Side-Chain Swaps in a Nanobody Designed Against a Putative Bacterial Endonuclease

The target is a putative endonuclease from bacteria, and the sequence used may represent one domain of the protein.

Target sequence: MKIISMESPASNPYFVYILECADGTLYVGSTNDLKKRLKAHNGELPGGARYTSGRRPVQVRYAEECTGRGAALTREHELKKLSRANKLDLLSVRK

Starting nanobody (VHH): EVQLVESGGGLVQAGGSLRLSCVASGISLSKIMVAWYRQPPGNERDWVATIYDDMINYADSVKGRFTVSRDNAKNTLYLQMNSLEPEDTATYYCWDVFNKIWGQGTLVTVSS

Predicted structure:
Amino acid sequence: MKIISMESPASNPYFVYILECADGTLYVGSTNDLKKRLKAHNGELPGGARYTSGRRPVQVRYAEECTGRGAALTREHELKKLSRANKLDLLSVRK
Amino acid sequence: EVQLVESGGGLVQAGGSLRLSCVASGISLSKIMVAWYRQPPGNERDWVATIYDDMINYADSVKGRFTVSRDNAKNTLYLQMNSLEPEDTATYYCWDVFNKIWGQGTLVTVSS
């Protein structure tokens, strides 16, 4: 008899995100566990980044779901190239 | 279709309190990252607070005065605003960070 598994909780999406740091600068990253990664950036868990650890608190200004790690890394690279003004355009802040 | 609808704005005296609501349809608030933003007259939208599961973060300017909460049964996000100041005057928006959807906004005016 074959046991049919329920949907796996491990099918988490990948994300690309932009953080605003306390000094107003922007940080681009990617992850498959956004909650854990954000806690790490703010020092609630280990594994943050040197850049953000000196500029806490940080908040998410942008997040985008990607269909896998490769897509997320490609998108992260694209977002890192954007000027500050163009990064902020992703938030529709100019409305 | 996912929609966010803010309500509860109005005119309040400085030092007063107000509770805003953000009602979601088409998606469960418990499964997404949602933020409160505000746009003062003639200015850009400023981040106020973010909630994601049990994680809640606040902008320094509102810490200790504003509280975010979520009622999953009503699919509603709340922003409790206490000790309001004229500088809190703005249109307040909720923002679905993953789906990139803004609500229509609700105006809060704090008079001195």

Numbering runs sequentially along each chain and follows no antibody scheme. The site on the target combines a helix bearing Leu34, Lys35, Leu38 and Lys39 with strands that contribute Phe15 and the stretch from Gln59 to Glu65, so hydrophobic side chains lie beside positive charges. The nanobody initially meets the helix mainly through CDR2, and the strands through CDR1, CDR3 and its framework. All structures and binding changes described here are predictions of a computational model, not experimental observations. Each trial makes one swap in the incumbent, the best design so far, and is judged against it.

1. The first swap, D54V, replaces Asp54 in CDR2, which forms a salt bridge with target Lys35. Predicted binding is weaker, and the starting design remains the incumbent. The variant cannot be placed reliably on the target, so its contacts are unknown. Valine has no charge with which to pair with lysine, making the loss of the salt bridge the likely cause.

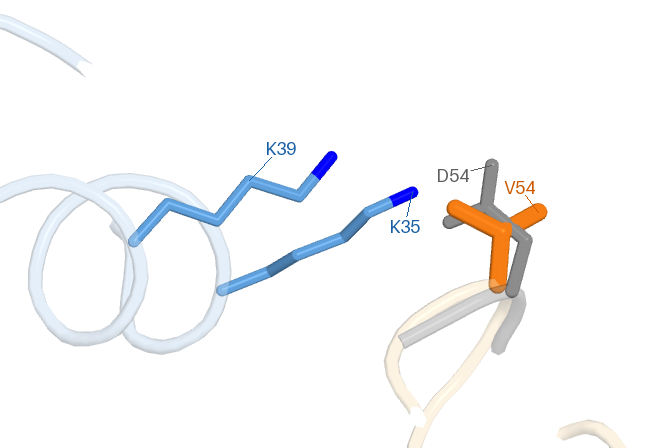
D54V laid onto the incumbent's pose near target Lys35 and Lys39, with the old side chain in gray, the new one in orange and target residues in blue. These views use one predicted model apiece and draw its polar contacts as dashes; the discussion ignores those that don't recur across predictions.

2. Tyr52, also in CDR2, rests against Leu34 and Lys35 of the target helix, and Y52E turns it into glutamate. Computed binding goes down sharply, and the swap is discarded. No dependable bound arrangement emerges. Although glutamate could in principle pair with the lysine, it probably cannot replace a broad ring lying against leucine and the hydrocarbon part of lysine.

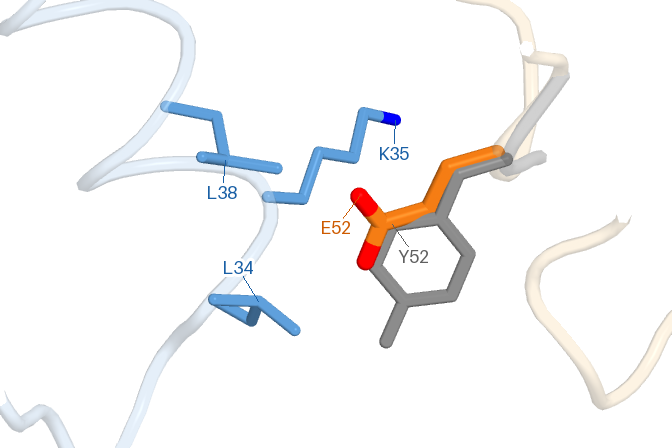
Y52E superimposed on the incumbent's pose, with target Leu34, Lys35 and Leu38.

3. M55I exchanges the CDR2 methionine that contacts target Leu38 for isoleucine. Predicted binding is much stronger, and the variant becomes the incumbent. Ile55 lies against target Lys35, Leu38 and Lys39. Elsewhere, binder Asp54 gains a salt bridge to target Lys39, and binder Asn57 meets target Gln59. Less favorably, binder Lys100 leaves target Tyr62, and binder Arg45 approaches the similarly charged target Lys95. The branched, less flexible side chain may seat CDR2 more snugly on the helix, outweighing these costs.

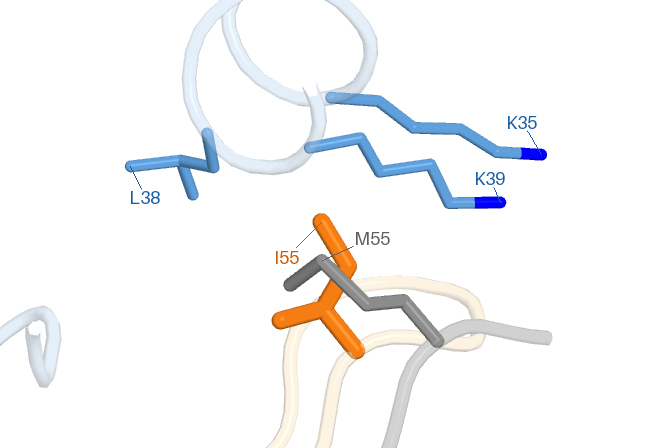
M55I beside target Lys35, Leu38 and Lys39.

4. In the new incumbent, Asn57 of CDR2 touches target Gln59 and hydrogen-bonds to the backbone of target Val60. N57D substitutes an acid of nearly identical shape. The swap is predicted to destabilize the complex severely and is rejected. The model finds no convincing pose for it. One plausible explanation is that the backbone bond needs a hydrogen donor, which the amide supplies and a carboxylate does not.

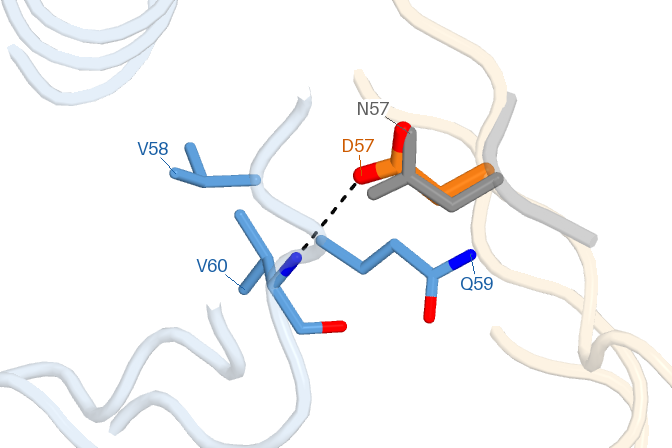
N57D alongside target Val58, Gln59 and Val60.

5. D54N converts binder Asp54, now salt-bridged to both Lys35 and Lys39 of the target, into its neutral amide. This is expected to reduce affinity greatly, so aspartate stays. The variant's position on the target is uncertain. Because asparagine preserves size and polarity, the result suggests that the negative charge itself matters beside these lysines.

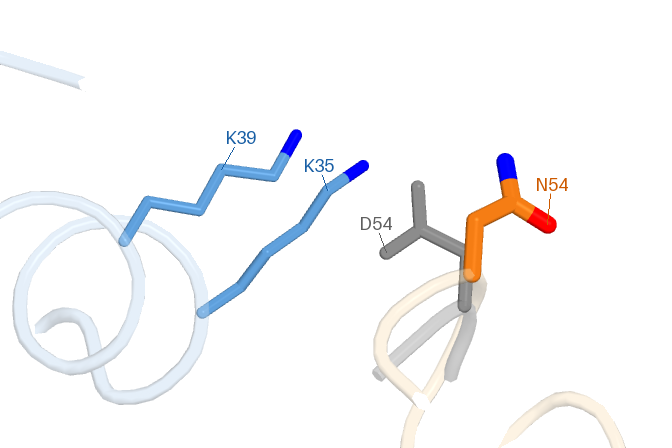
D54N with target Lys35 and Lys39.

6. The neighboring CDR2 residue, Asp53, both touches target Lys35 and forms a salt bridge with it, and D53Y replaces it with tyrosine. Computed binding is essentially unchanged, and the incumbent is retained. Tyr53 still lies against the lysine, without the ionic pairing, while binder Tyr52 gains contact with target Leu38. The added packing may offset the lost bridge, or that bridge may be dispensable while binder Asp54 engages the same lysine.

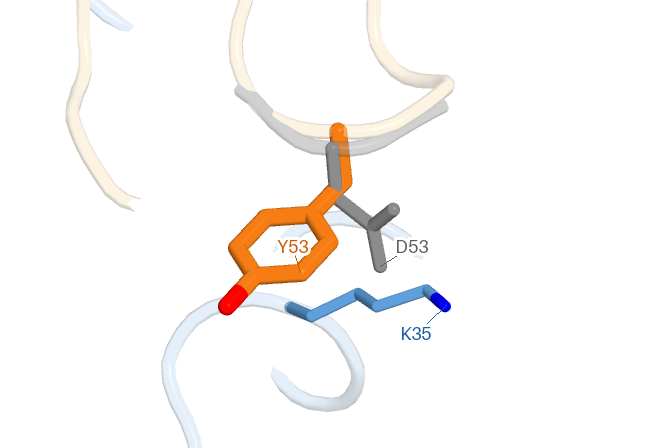
D53Y next to target Lys35.

7. F98H alters CDR3, where Phe98 sits against Phe15 and Leu34 of the target. Predicted binding is far weaker, and the swap is dropped. The modelled complex is too uncertain to yield contacts. Histidine keeps a ring but is smaller and more polar, which probably suits this hydrophobic patch between strand and helix poorly.

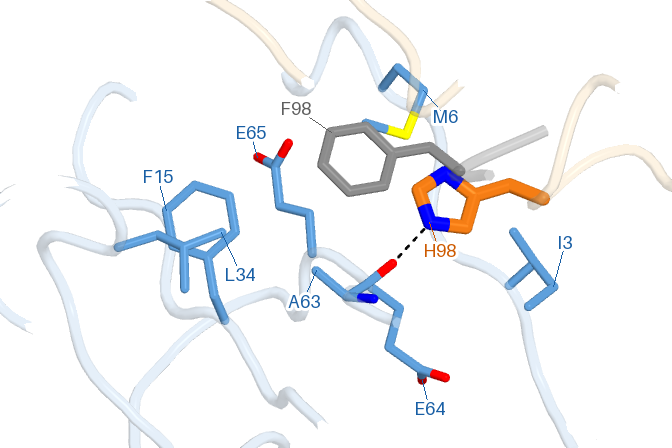
F98H among target residues including Phe15, Leu34, Ala63 and Glu65.

8. D54Y puts tyrosine in place of the CDR2 aspartate that pairs with target Lys35 and Lys39. Computed binding goes down steeply, leaving the incumbent in place. No trustworthy pose is obtained. Tyrosine is tolerated at binder position 53, so the two adjacent aspartates appear to have unequal roles, with the charge at 54 much the harder to spare.

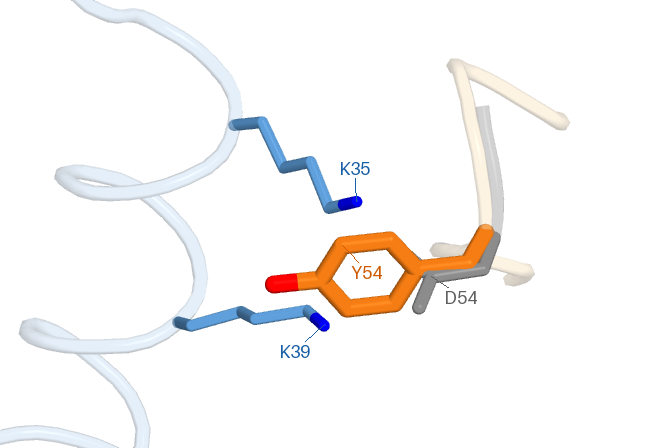
D54Y overlaid on the incumbent's pose near target Lys35 and Lys39.

9. Y52S shortens binder Tyr52, which contacts target Leu34 and Lys35, to serine. A large reduction in affinity is expected, and tyrosine is kept. The variant has no well-defined placement on the target. Serine offers a hydroxyl but little reach or surface, which supports the inference that the ring provides important packing against the helix.

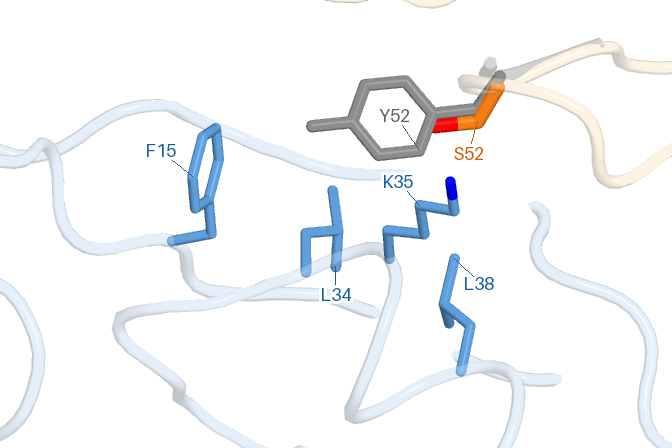
Y52S laid onto the incumbent's pose, with target Phe15, Leu34, Lys35 and Leu38.

10. Y52W instead enlarges the CDR2 ring that lies on target Leu34 and Lys35. The swap is predicted to destabilize the complex markedly and is not adopted. Its contacts cannot be assigned with confidence. Aromatic character alone seems insufficient, and the bulkier indole may not fit the space that tyrosine occupies.

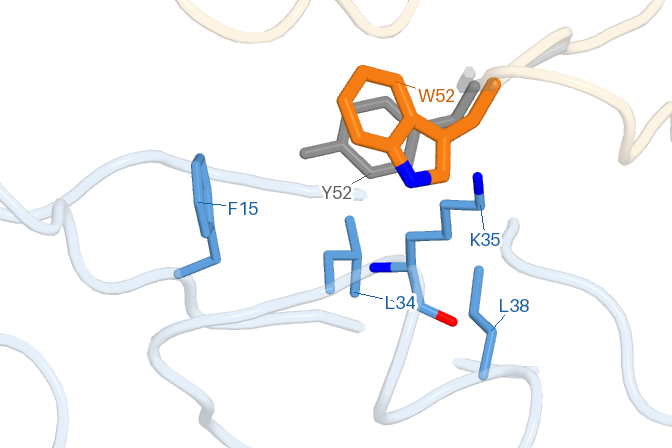
Y52W near target Phe15, Leu34, Lys35 and Leu38.

11. F98S removes the CDR3 phenyl ring that meets target Phe15 and Leu34. Predicted binding is much weaker, so Phe98 remains. The model does not settle on a credible complex. A small polar residue would presumably leave the hydrophobic patch uncovered, in keeping with the result for histidine.

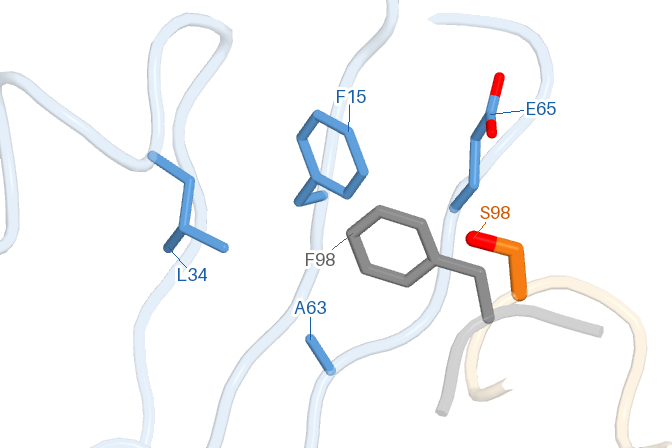
F98S with target Phe15, Leu34, Ala63 and Glu65.

12. With N57L, leucine replaces the CDR2 asparagine that contacts target Gln59 and bonds to the backbone of target Val60. Computed binding goes down by a wide margin, and the incumbent stands. No reliable bound geometry is found. Leucine is roughly similar in size but has no side-chain hydrogen-bonding group, so this trial and N57D together point to a need for the amide.

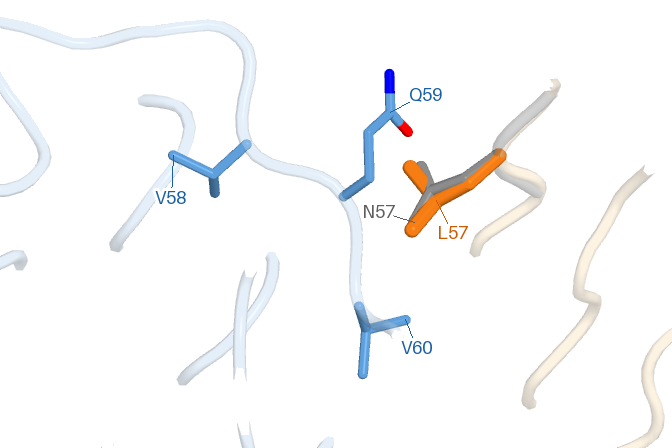
N57L superimposed on the incumbent's pose beside target Val58, Gln59 and Val60.

13. D54F sets phenylalanine where binder Asp54 bridges target Lys35 and Lys39. The swap is expected to reduce affinity substantially and is set aside. How the variant would sit on the target is unresolved. Valine, asparagine, tyrosine and phenylalanine differ widely in size and polarity, and their shared lack of negative charge is the simplest explanation for their outcomes.

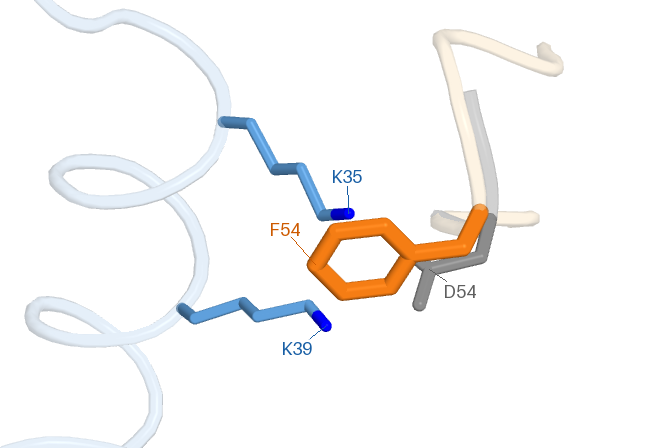
D54F overlaid on the incumbent's pose, with target Lys35 and Lys39.

14. Tyr58 of CDR2 only grazes target Gln59, and Y58V trades it for valine. Predicted binding stays about level, and the swap is not carried forward. Val58 makes a backbone hydrogen bond to the same glutamine. Such a bond requires no particular binder side chain, and the tyrosine ring appears to contribute little to the interface.

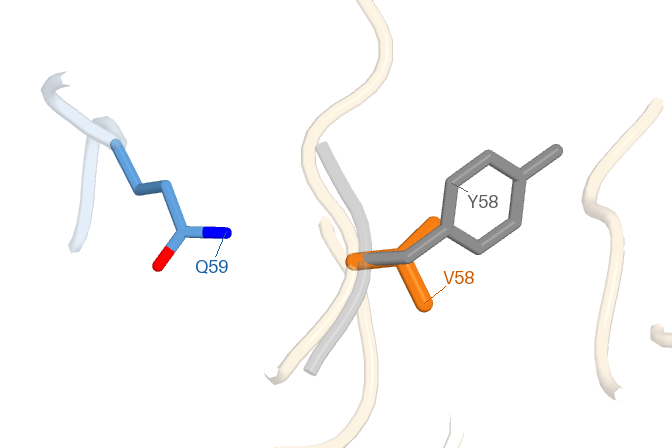
Y58V next to target Gln59.

15. V97M lengthens Val97 of CDR3, which in the incumbent makes only marginal contact with target Ala63. The swap is predicted to stabilize the complex, and this design, which also carries M55I, becomes the incumbent. Met97 extends along target Arg61, Tyr62 and Ala63. Binder Arg45 is no longer close to the like charge of target Lys95, although binder Trp102 also loses contact with that lysine. The longer side chain probably covers strand surface that valine hardly reaches, and reduced repulsion may help.

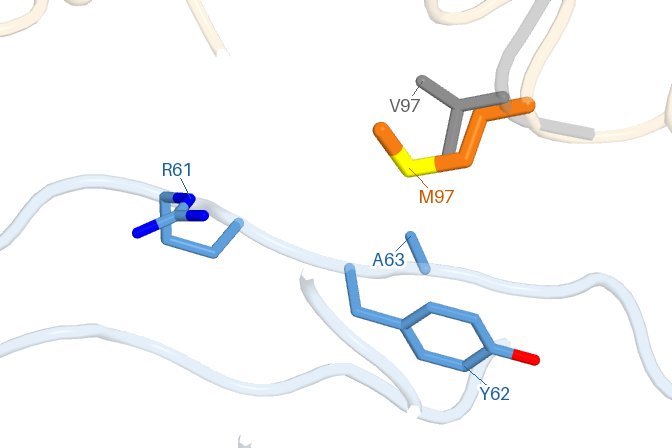
V97M alongside target Arg61, Tyr62 and Ala63.

16. I55M restores the original methionine in place of binder Ile55, which lies against target Lys35, Leu38 and Lys39. Predicted binding is far weaker, and isoleucine is retained. Met55 reaches Lys35 and Leu38 but not Lys39. Binder Asn57 also loses its hydrogen bond to the backbone of target Val60, and binder Phe98 its contact with target Ala63. Isoleucine thus seems to help position the wider interface, even with Met97 present in CDR3.

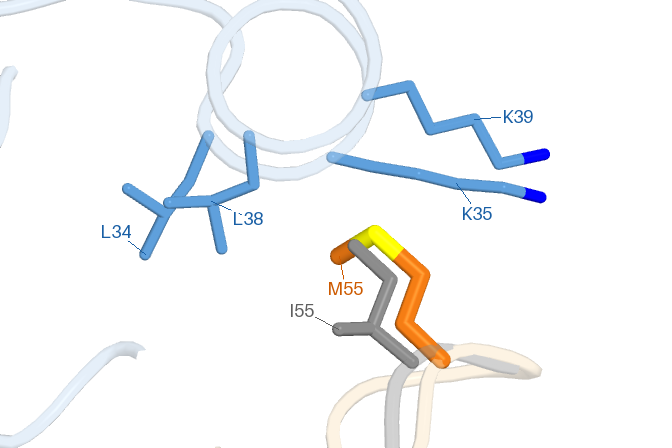
I55M with target Leu34, Lys35, Leu38 and Lys39.

17. I55Q introduces polar glutamine where binder Ile55 meets those same helix residues. Computed binding goes down, and the incumbent is unchanged. Gln55 touches only target Lys39. Binder Asp54 loses its bridge to target Lys35, and binder Asn57 its bond to target Val60. In return, binder Tyr52 reaches target Leu38 and binder Lys100 hydrogen-bonds to the backbone of target Ala63, apparently without making up the loss. Like methionine, glutamine is long and flexible, and it may lack the compact shape that holds the loop against the helix.

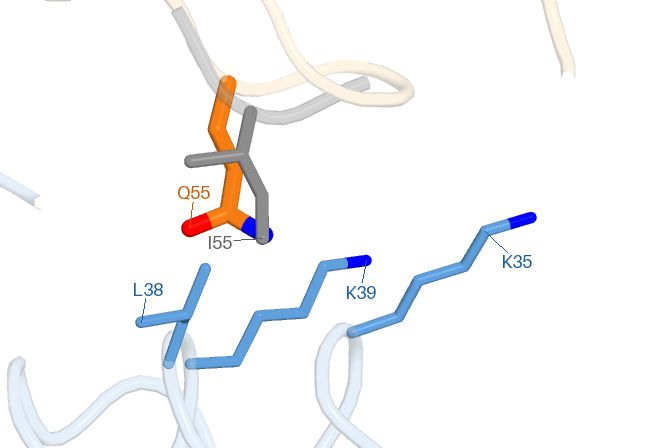
I55Q beside target Lys35, Leu38 and Lys39.

18. Y52H substitutes histidine for the CDR2 tyrosine resting on target Leu34 and Lys35. The swap is expected to reduce affinity greatly and is rejected. No secure pose is available to explain the loss. Since glutamate, serine, tryptophan and histidine all fare badly, this position probably depends on a close match to the size and chemistry of tyrosine.

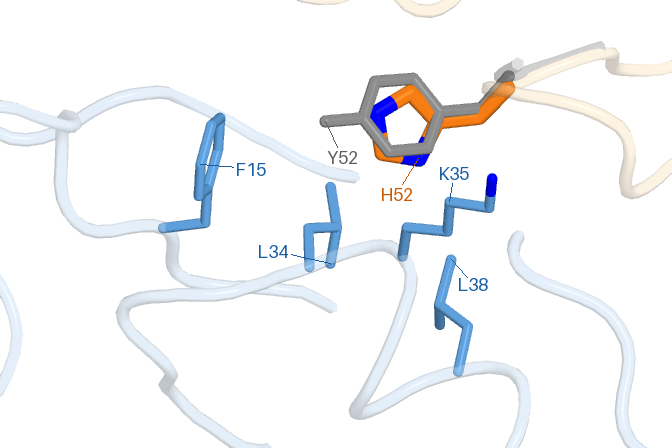
Y52H laid onto the incumbent's pose near target Phe15, Leu34, Lys35 and Leu38.

The best design overall is M55I/V97M, the incumbent from trial 15. Its predicted binding is much stronger than that of the starting nanobody, although confidence in the modelled interface is only moderate.

Final nanobody: EVQLVESGGGLVQAGGSLRLSCVASGISLSKIMVAWYRQPPGNERDWVATIYDDIINYADSVKGRFTVSRDNAKNTLYLQMNSLEPEDTATYYCWDMFNKIWGQGTLVTVSS

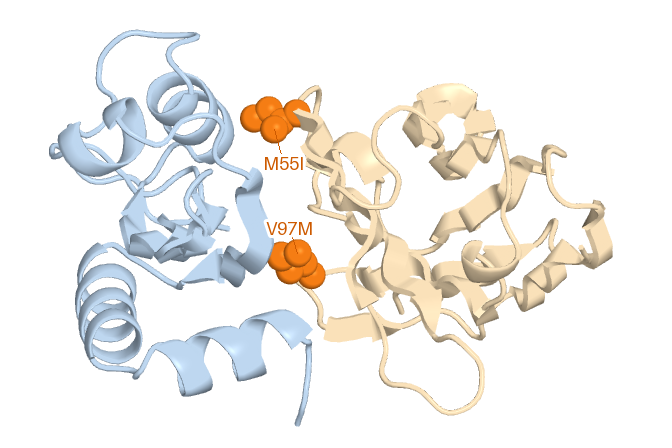
The whole final complex, with the target in pale blue, the binder in pale orange and the M55I/V97M side chains as orange spheres.

Against the target helix, the predictions favor a CDR2 that combines close packing with a well-placed negative charge. This means tyrosine at binder position 52 against target Leu34 and Lys35, aspartate at 54 to pair with target Lys35 and Lys39, and compact, branched isoleucine at 55 against target Leu38 and both lysines. Toward the strands, they favor asparagine at binder position 57 to bond with the backbone of target Val60, the longer hydrophobic reach of methionine at 97 along target Arg61 to Ala63, and phenylalanine at 98 over target Phe15 and Leu34. Binder Met33, Tyr37, Trp47, Trp95, Lys100 and Trp102 also contact the target in the final model, but no trial tests their importance.

Binder positions 53 and 58 each tolerate the one swap tried, with no predicted gain. Elsewhere in the binder, the predictions argue against neutralizing position 54, removing or resizing the ring at 52, placing long flexible side chains at 55, replacing the amide at 57, and putting smaller polar residues at 98. Even seemingly conservative exchanges, such as aspartate for asparagine or the reverse, carry a large predicted cost where the target appears to call for a specific charge or hydrogen bond.